# Mutations in a minibinder against oxidoreductase UcpA

## Starting design

The target was oxidoreductase UcpA from a Porphyromonadaceae bacterium, and the binder was a 71-residue miniprotein. All structures and binding outcomes here were predicted by computer, not measured.

Target sequence: MVNNAGFGDFGHFSDTEWERHEQMIDLNMKTLSYFCYLFVQDWIPRKSGKILNIASTAAFQPGPGMSVYFASKAYVASFSQAIAYEFQKYGITVTALCPGPVRTNFGIAARMQHPNGFLKDMKTPLPGEVVAFGYRAMMKGKTLVIQGGLNKFVANLVRFIPRKWLITFSAKVISW

Starting binder: DEERDREMEAFAEKYLRRIRAFRRSQGSDDEEEFEMIDSAFRAMVSIAFDLAEDDGEPPYEIVIASSDLFL

In silico complex, binder last:
Amino acid sequence: MVNNAGFGDFGHFSDTEWERHEQMIDLNMKTLSYFCYLFVQDWIPRKSGKILNIASTAAFQPGPGMSVYFASKAYVASFSQAIAYEFQKYGITVTALCPGPVRTNFGIAARMQHPNGFLKDMKTPLPGEVVAFGYRAMMKGKTLVIQGGLNKFVANLVRFIPRKWLITFSAKVISW
Amino acid sequence: DEERDREMEAFAEKYLRRIRAFRRSQGSDDEEEFEMIDSAFRAMVSIAFDLAEDDGEPPYEIVIASSDLFL
């Protein structure tokens, strides 16, 4: 039986244990930022290096029902673009890859929590396929890339959608 | 080969040691949580080394960072 809290921790903000929110913030924001900090300490003097940070299509809108996760991916996307600009003078590139749903333990757990949600019907690439796409973008010096044509279209469209509508749609996608 | 594996291990250990020290300094000394970070980072390093080797690029200039991609 695979019905443990580790796979089903996403839900309404008030219904999730604080420790799970804290863990998400710690892994996706604090630890990721510190890895970048450590890398550039070594790489600025040598004037070379390439960073690929894995954000998400979740970066482009709020996600009711997965609020901290969506916010953390928005953090990664914004942070990556900012440091990409800062470090270009040192020959260091930073790429934010924004995949859609990925066939991972995290993605499986999210589908188990929301079996009728948008995620249940989407094709999900393997982690290796996601990384290969991001690697190619990183080698081309791209700053922000979105995997998948539909995902790319939707992500670019959201800036023209009223925020209230965007939030409502996101809530329906996550819950269904 | 042995040299590639040694280089991968040296690269990963260099940063994982620093991350562990940082987390302990912040009061985050949960060993199980660190093992998750360790596993995820080593998987990312291994993928980065494989892809760089296929392209004939130096892998020590490449880092992939994502905790949730491999959890």

Binder Y15, I19, F22, I37 and F41, from two helices, covered a largely hydrophobic target surface including Y34, F35, L38 and F39. Binder residues 61–65 paired through their backbone with the target strand at K50, L52 and I54, and the binder's tail reached target N28, Y69 and K73.

Each variant was compared with the parent sequence, the best design so far. Its mutations were carried forward only if it outranked that parent.

## L16H + R23E + L51A + E57D

The L16H + R23E + L51A + E57D variant was predicted to lose much of its affinity. No reliable complex emerged. R23E put an acid where arginine had paired with target D26, and L51A shortened a side chain resting on target Y135; either could have contributed.

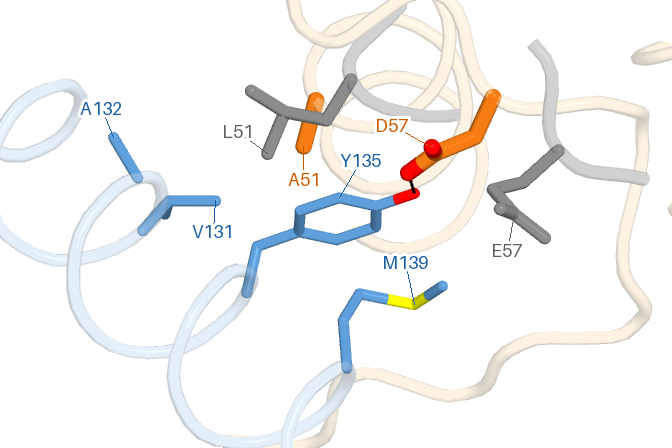
Binder L51A and E57D with target V131, Y135 and M139, showing old side chains in gray, new ones in orange and target residues in blue. Throughout, dashed lines are the polar contacts of just the one model drawn; only those that persist from model to model count as bonds in the text.

## K14R + L16F + I37Y + L51F

K14R + L16F + I37Y + L51F greatly weakened predicted binding. The binder could not be placed with confidence. Binder I37 had fitted against target L27, T31 and F35, and L51 against target Y135, so the larger rings may have crowded these sites.

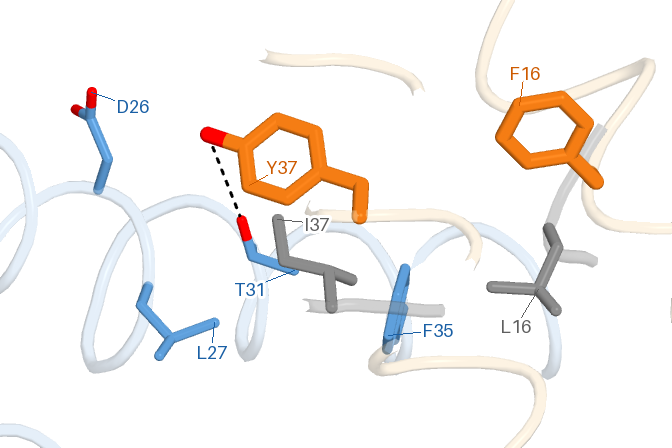
Binder I37Y and L16F with target D26, L27, T31 and F35.

## E33T + E61D + L69A

With E33T + E61D + L69A, predicted affinity held. Binder T33 kept the hydrogen bond to target Q23 and removed a negative charge near target D26, while D61 added a salt bridge to target R46. The lost backbone hydrogen bond from binder L51 to target Y135 may have offset these changes.

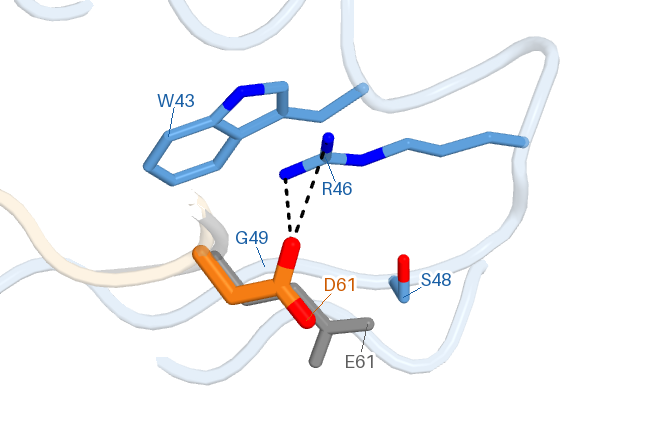
Binder E61D with target W43, R46, S48 and G49.

## V45I + D55H + E61D + V63A

Under V45I + D55H + E61D + V63A, modelled binding stayed level. Binder A63 preserved both the strand pairing and the contacts with target F39 and W43, suggesting that a methyl group sufficed. Binder D61 again paired with target R46, whereas H55 gave up polar bonds to target Y135 and R136.

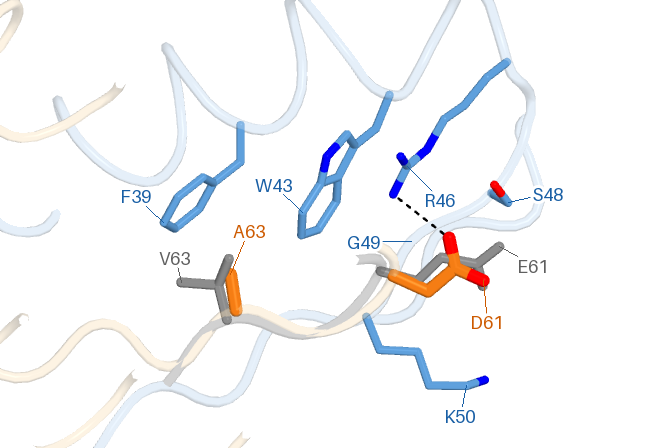
Binder V63A and E61D with target F39, W43, R46 and K50.

## R18A + V63S + S67D

Carrying R18A + V63S + S67D, the binder was predicted to bind far worse than the parent sequence. Its placement was uncertain. R18A removed the side chain that paired with target D42, and V63S brought a hydroxyl to target F39 and W43. Since alanine had been tolerated at 63, any penalty there more likely reflected polarity than size.

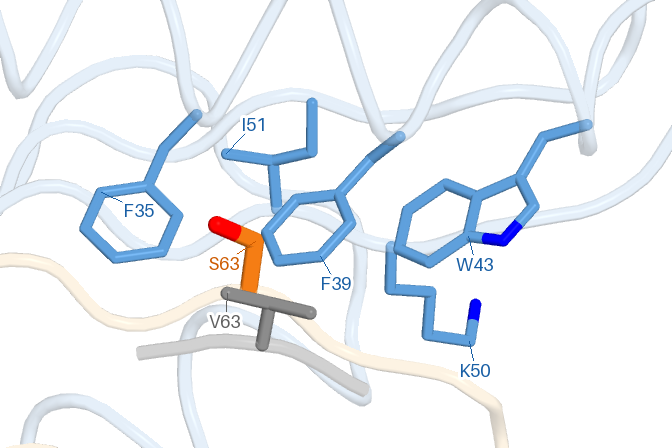
Binder V63S with target F35, F39, W43 and K50.

## Y15I + I19F + E61Y + I64F

Following Y15I + I19F + E61Y + I64F, the binder was expected to bind much less tightly. No dependable pose was found. Isoleucine could not reproduce the hydrogen bond from binder Y15 to target D42, and I64F added bulk beside target L52 and I54. The individual effects could not be separated.

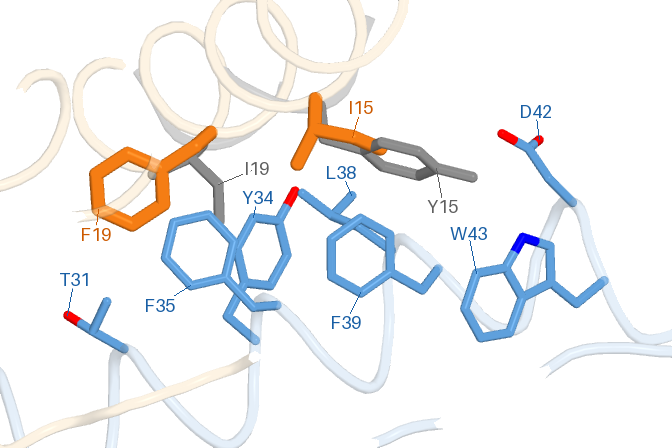
Binder Y15I and I19F with target Y34, F35, L38, F39 and D42.

## F22Y + E33T + E61K + F70Y

The F22Y + E33T + E61K + F70Y variant was predicted to keep the affinity of the parent sequence. Binder Y22 lay against target K30 and Y34 as phenylalanine had. Binder K61 retained the pairing with target K50 despite the reversed charge, consistent with an interaction made by the backbone.

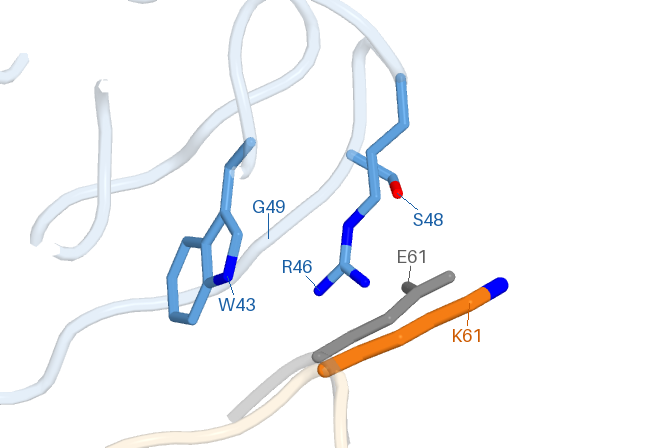
Binder E61K with target W43, R46, S48 and G49.

## V63D + D68R

V63D + D68R sharply weakened computed binding. The complex could not be modelled reliably. V63D introduced a charge beside target F39 and W43, where shedding its water would probably be costly. D68R replaced the salt-bridge partner of target K73 with a like charge.

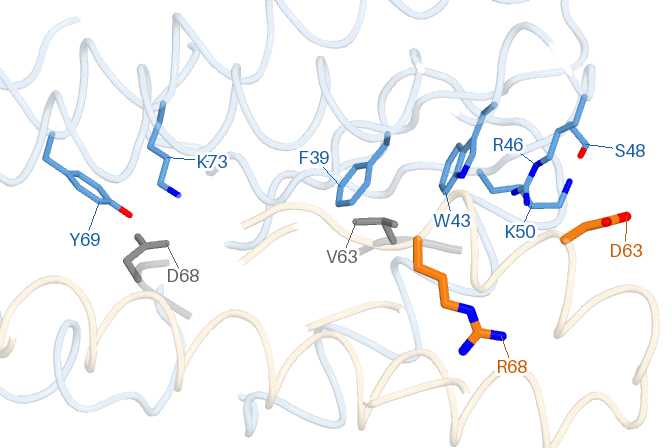
Binder V63D and D68R laid onto the parent's pose, with target F39, W43, Y69 and K73.

## F22W + A52L + V63Q + F70W

As a result of F22W + A52L + V63Q + F70W, predicted affinity fell steeply. No convincing pose remained. All four side chains grew, and binder Q63 again offered a polar group to target F39 and W43, so crowding and polarity were both plausible causes.

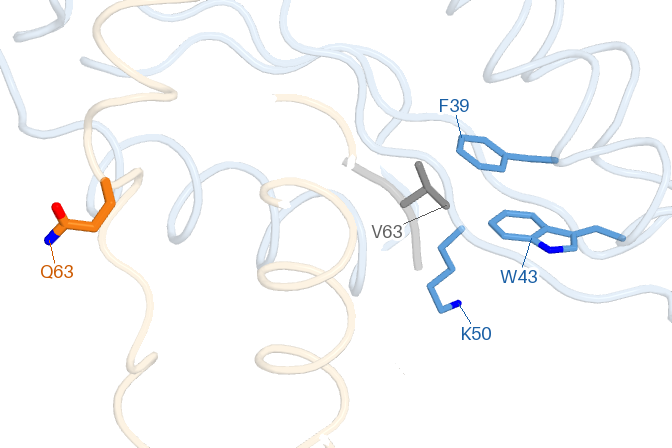
Binder V63Q laid onto the parent's pose, with target F39, W43 and K50.

## L16K + I47L

With L16K + I47L, modelled binding went down. Binder K16 lost leucine's marginal contact with target F35, L47 only grazed target V131 where isoleucine had rested against it, and the pose shifted. These nonpolar residues may have helped to seat the helices.

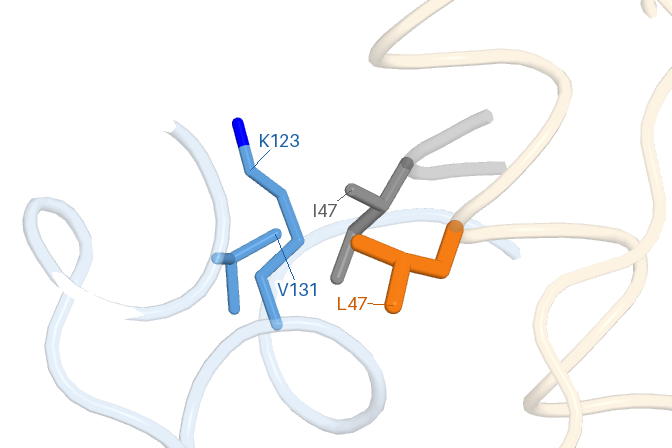
Binder I47L with target K123 and V131.

## R23H + A52M

Carrying R23H + A52M, the binder was predicted to bind worse than the parent sequence. Binder H23 exchanged the salt bridge to target D26 for a hydrogen bond to target T31. Binder M52 made fuller contact with target Y135, but backbone hydrogen bonds to target Y135 and R46 disappeared, apparently an unfavorable trade.

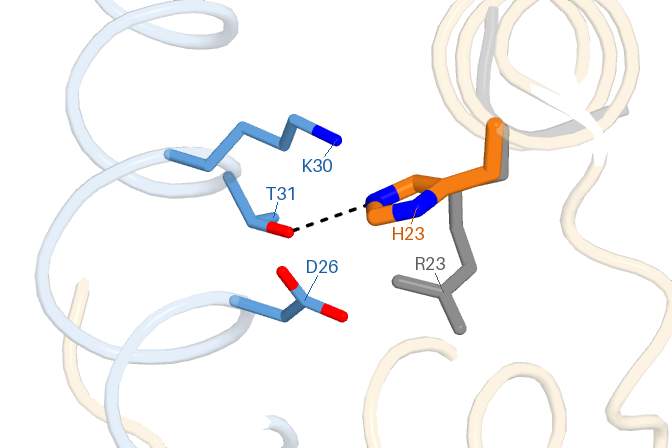
Binder R23H with target D26, K30 and T31.

## F22L + F41Q + Y60F

Following F22L + F41Q + Y60F, the binder was expected to bind far less tightly. Its position could not be established. F41Q substituted a polar amide for a ring lying against target F35 and F39, and F22L removed the ring beside target Y34. Both probably eroded hydrophobic packing.

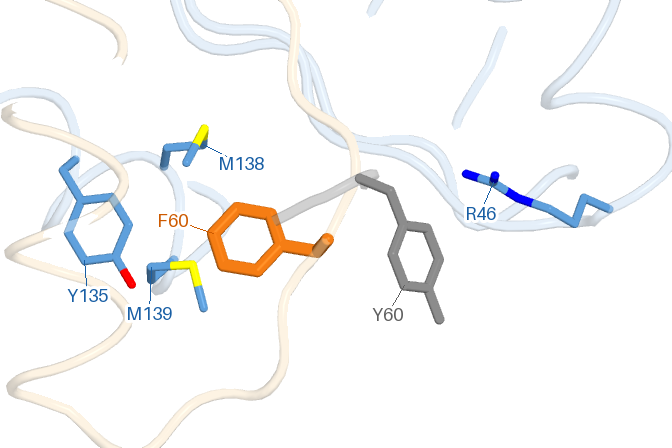
Binder Y60F with target R46, Y135, M138 and M139.

## Y60F + L71R

The Y60F + L71R variant was predicted to lose affinity. Binder F60 left target R46 for target Y135, which in turn lost its hydrogen bond to binder L51 and its packing with binder D55. Binder R71 gained contact with target F7, seemingly too little to compensate.

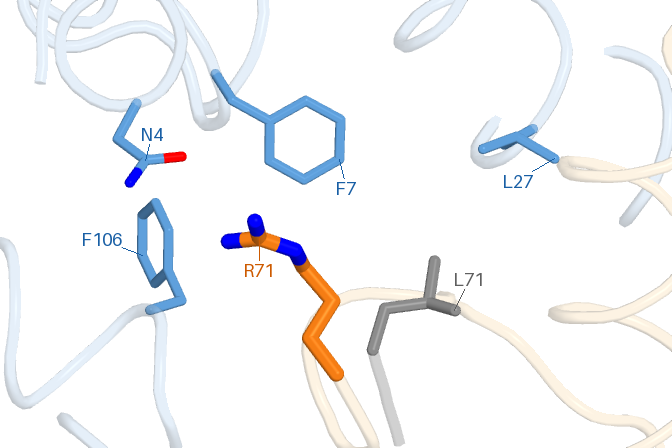
Binder L71R with target N4, F7, L27 and F106.

## R18L + F22M + D68Q

R18L + F22M + D68Q greatly weakened predicted binding. Binder L18 still touched target L38 but lost the salt bridge to target D42, and M22 lost contact with target K30. Binder Q68 abandoned target Y69 and K73 for target L126. New contacts elsewhere apparently could not replace the charge pairs.

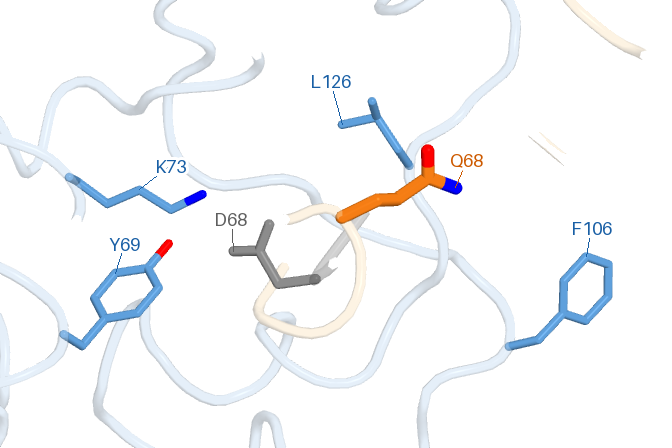
Binder D68Q with target Y69, K73, F106 and L126.

## M8Y + A65L

As a result of M8Y + A65L, predicted affinity increased. Where binder A65 had packed only against target L32, leucine also reached target F35 and F39 while keeping the strand pairing. Position 8 made no lasting contact before or after, so better hydrophobic filling at 65 was the likelier explanation, although it was not tested alone. This variant became the parent sequence.

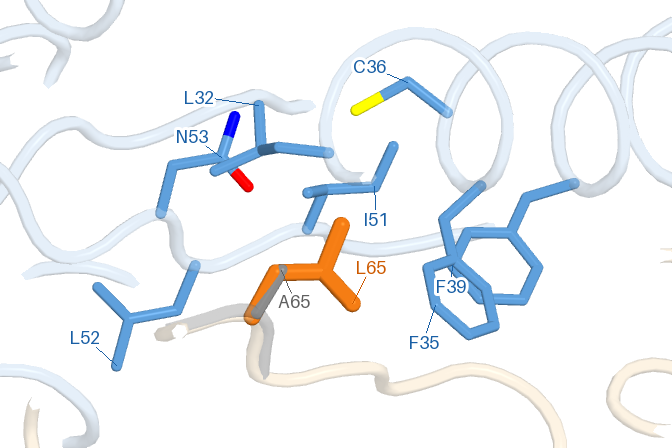
Binder A65L with target L32, F35, C36 and F39.

## D50S + V63A + S66D + S67P

With D50S + V63A + S66D + S67P, modelled binding went up. Binder P67 gave up serine's hydrogen bond to target N28 but nestled against target N28, L32 and I54, and its ring may have stiffened the tail. Binder A63 and D66 kept their predecessors' contacts, and S50 stayed off the interface. All four mutations were carried forward.

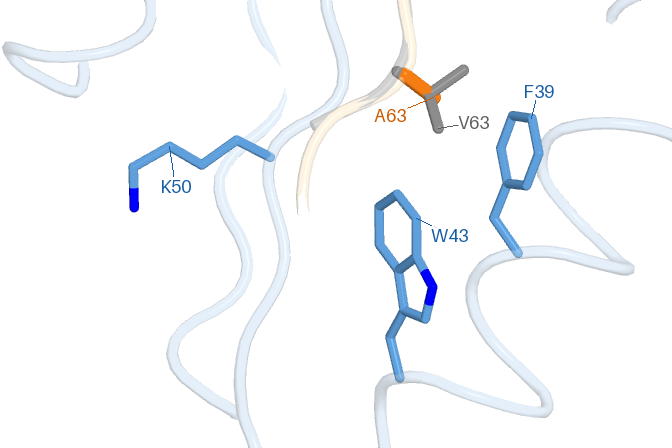
Binder V63A with target F39, W43 and K50.

## Y60Q + E61D + L71N

Carrying Y60Q + E61D + L71N, the binder was predicted to bind better than the parent sequence. Binder Q60 kept the backbone hydrogen bond to target R46, and D61 formed a salt bridge with that arginine. Binder N71 traded packing against target M24 and L27 for a hydrogen bond to target N28. E61D had appeared in neutral variants, so the gain may have depended on the combination. This variant became the parent sequence.

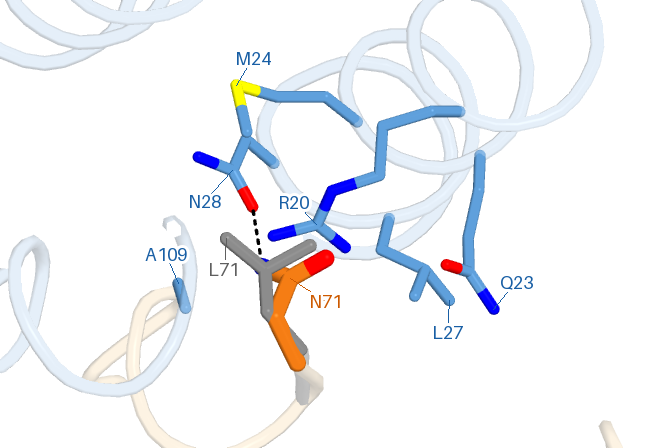
Binder L71N with target Q23, M24, L27 and N28.

## I19F + D55H + P67S

Following I19F + D55H + P67S, the binder was expected to bind about as tightly as the parent sequence. Binder F19 kept target Y34 and F35 but exchanged target L38 for T31. Binder H55 lost the hydrogen bond to target Y135, and S67 lost contact with target L32 and I54. Proline thus appeared dispensable in this background, and the parent was retained.

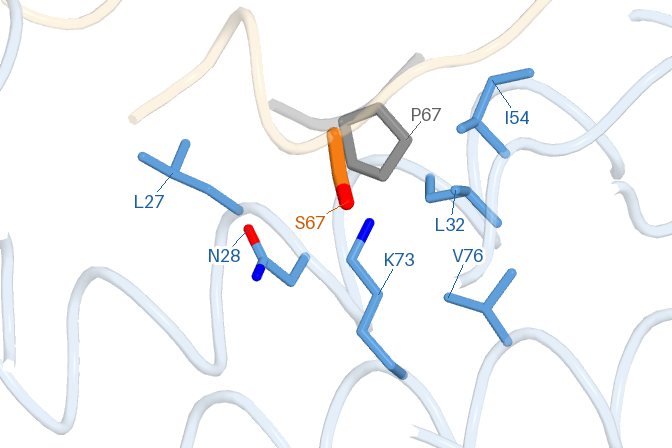
Binder P67S with target N28, L32 and I54.

## Final design

The best design combined M8Y + D50S + Y60Q + E61D + V63A + A65L + S66D + S67P + L71N. Its predicted binding was far better than that of the starting design, and its interface was modelled with confidence. Binder F70, initially without a stable contact, now lay against target L27, T31 and F35.

Final binder: DEERDREYEAFAEKYLRRIRAFRRSQGSDDEEEFEMIDSAFRAMVSIAFSLAEDDGEPPQDIAILDPDLFN

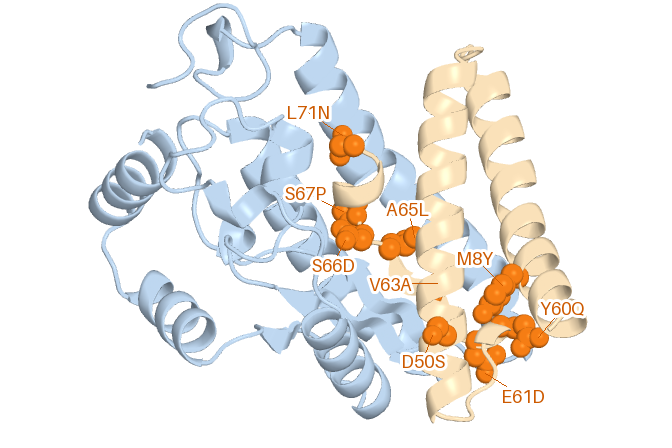
The final complex, with the target in pale blue, the binder in pale orange and side chains that differ from the start as orange spheres.

## What the predictions favored

The predictions favored a binder strand paired with target K50, L52 and I54, together with nonpolar coverage of target L32, F35 and F39. On that strand, binder position 63 suited alanine or valine, and 65 suited leucine. Binder Y15, I19, I37 and F41 completed the hydrophobic face, with phenylalanine or tyrosine at 22 and leucine at 51 against target Y135.

Around this core, the favored designs kept binder R18 opposite target D42, R23 opposite target D26, and D68 opposite target K73. The best also paired binder D61 with target R46 and N71 with target N28. Binder positions 33, 55 and 61 tolerated some substitution.

The predictions disfavored polar side chains at binder 41 or 63, loss of the charges at 18, 23 or 68, replacement of L16 or L51, larger residues at 52, and phenylalanine at 60. Because every variant carried several mutations, these preferences were inferred from combinations.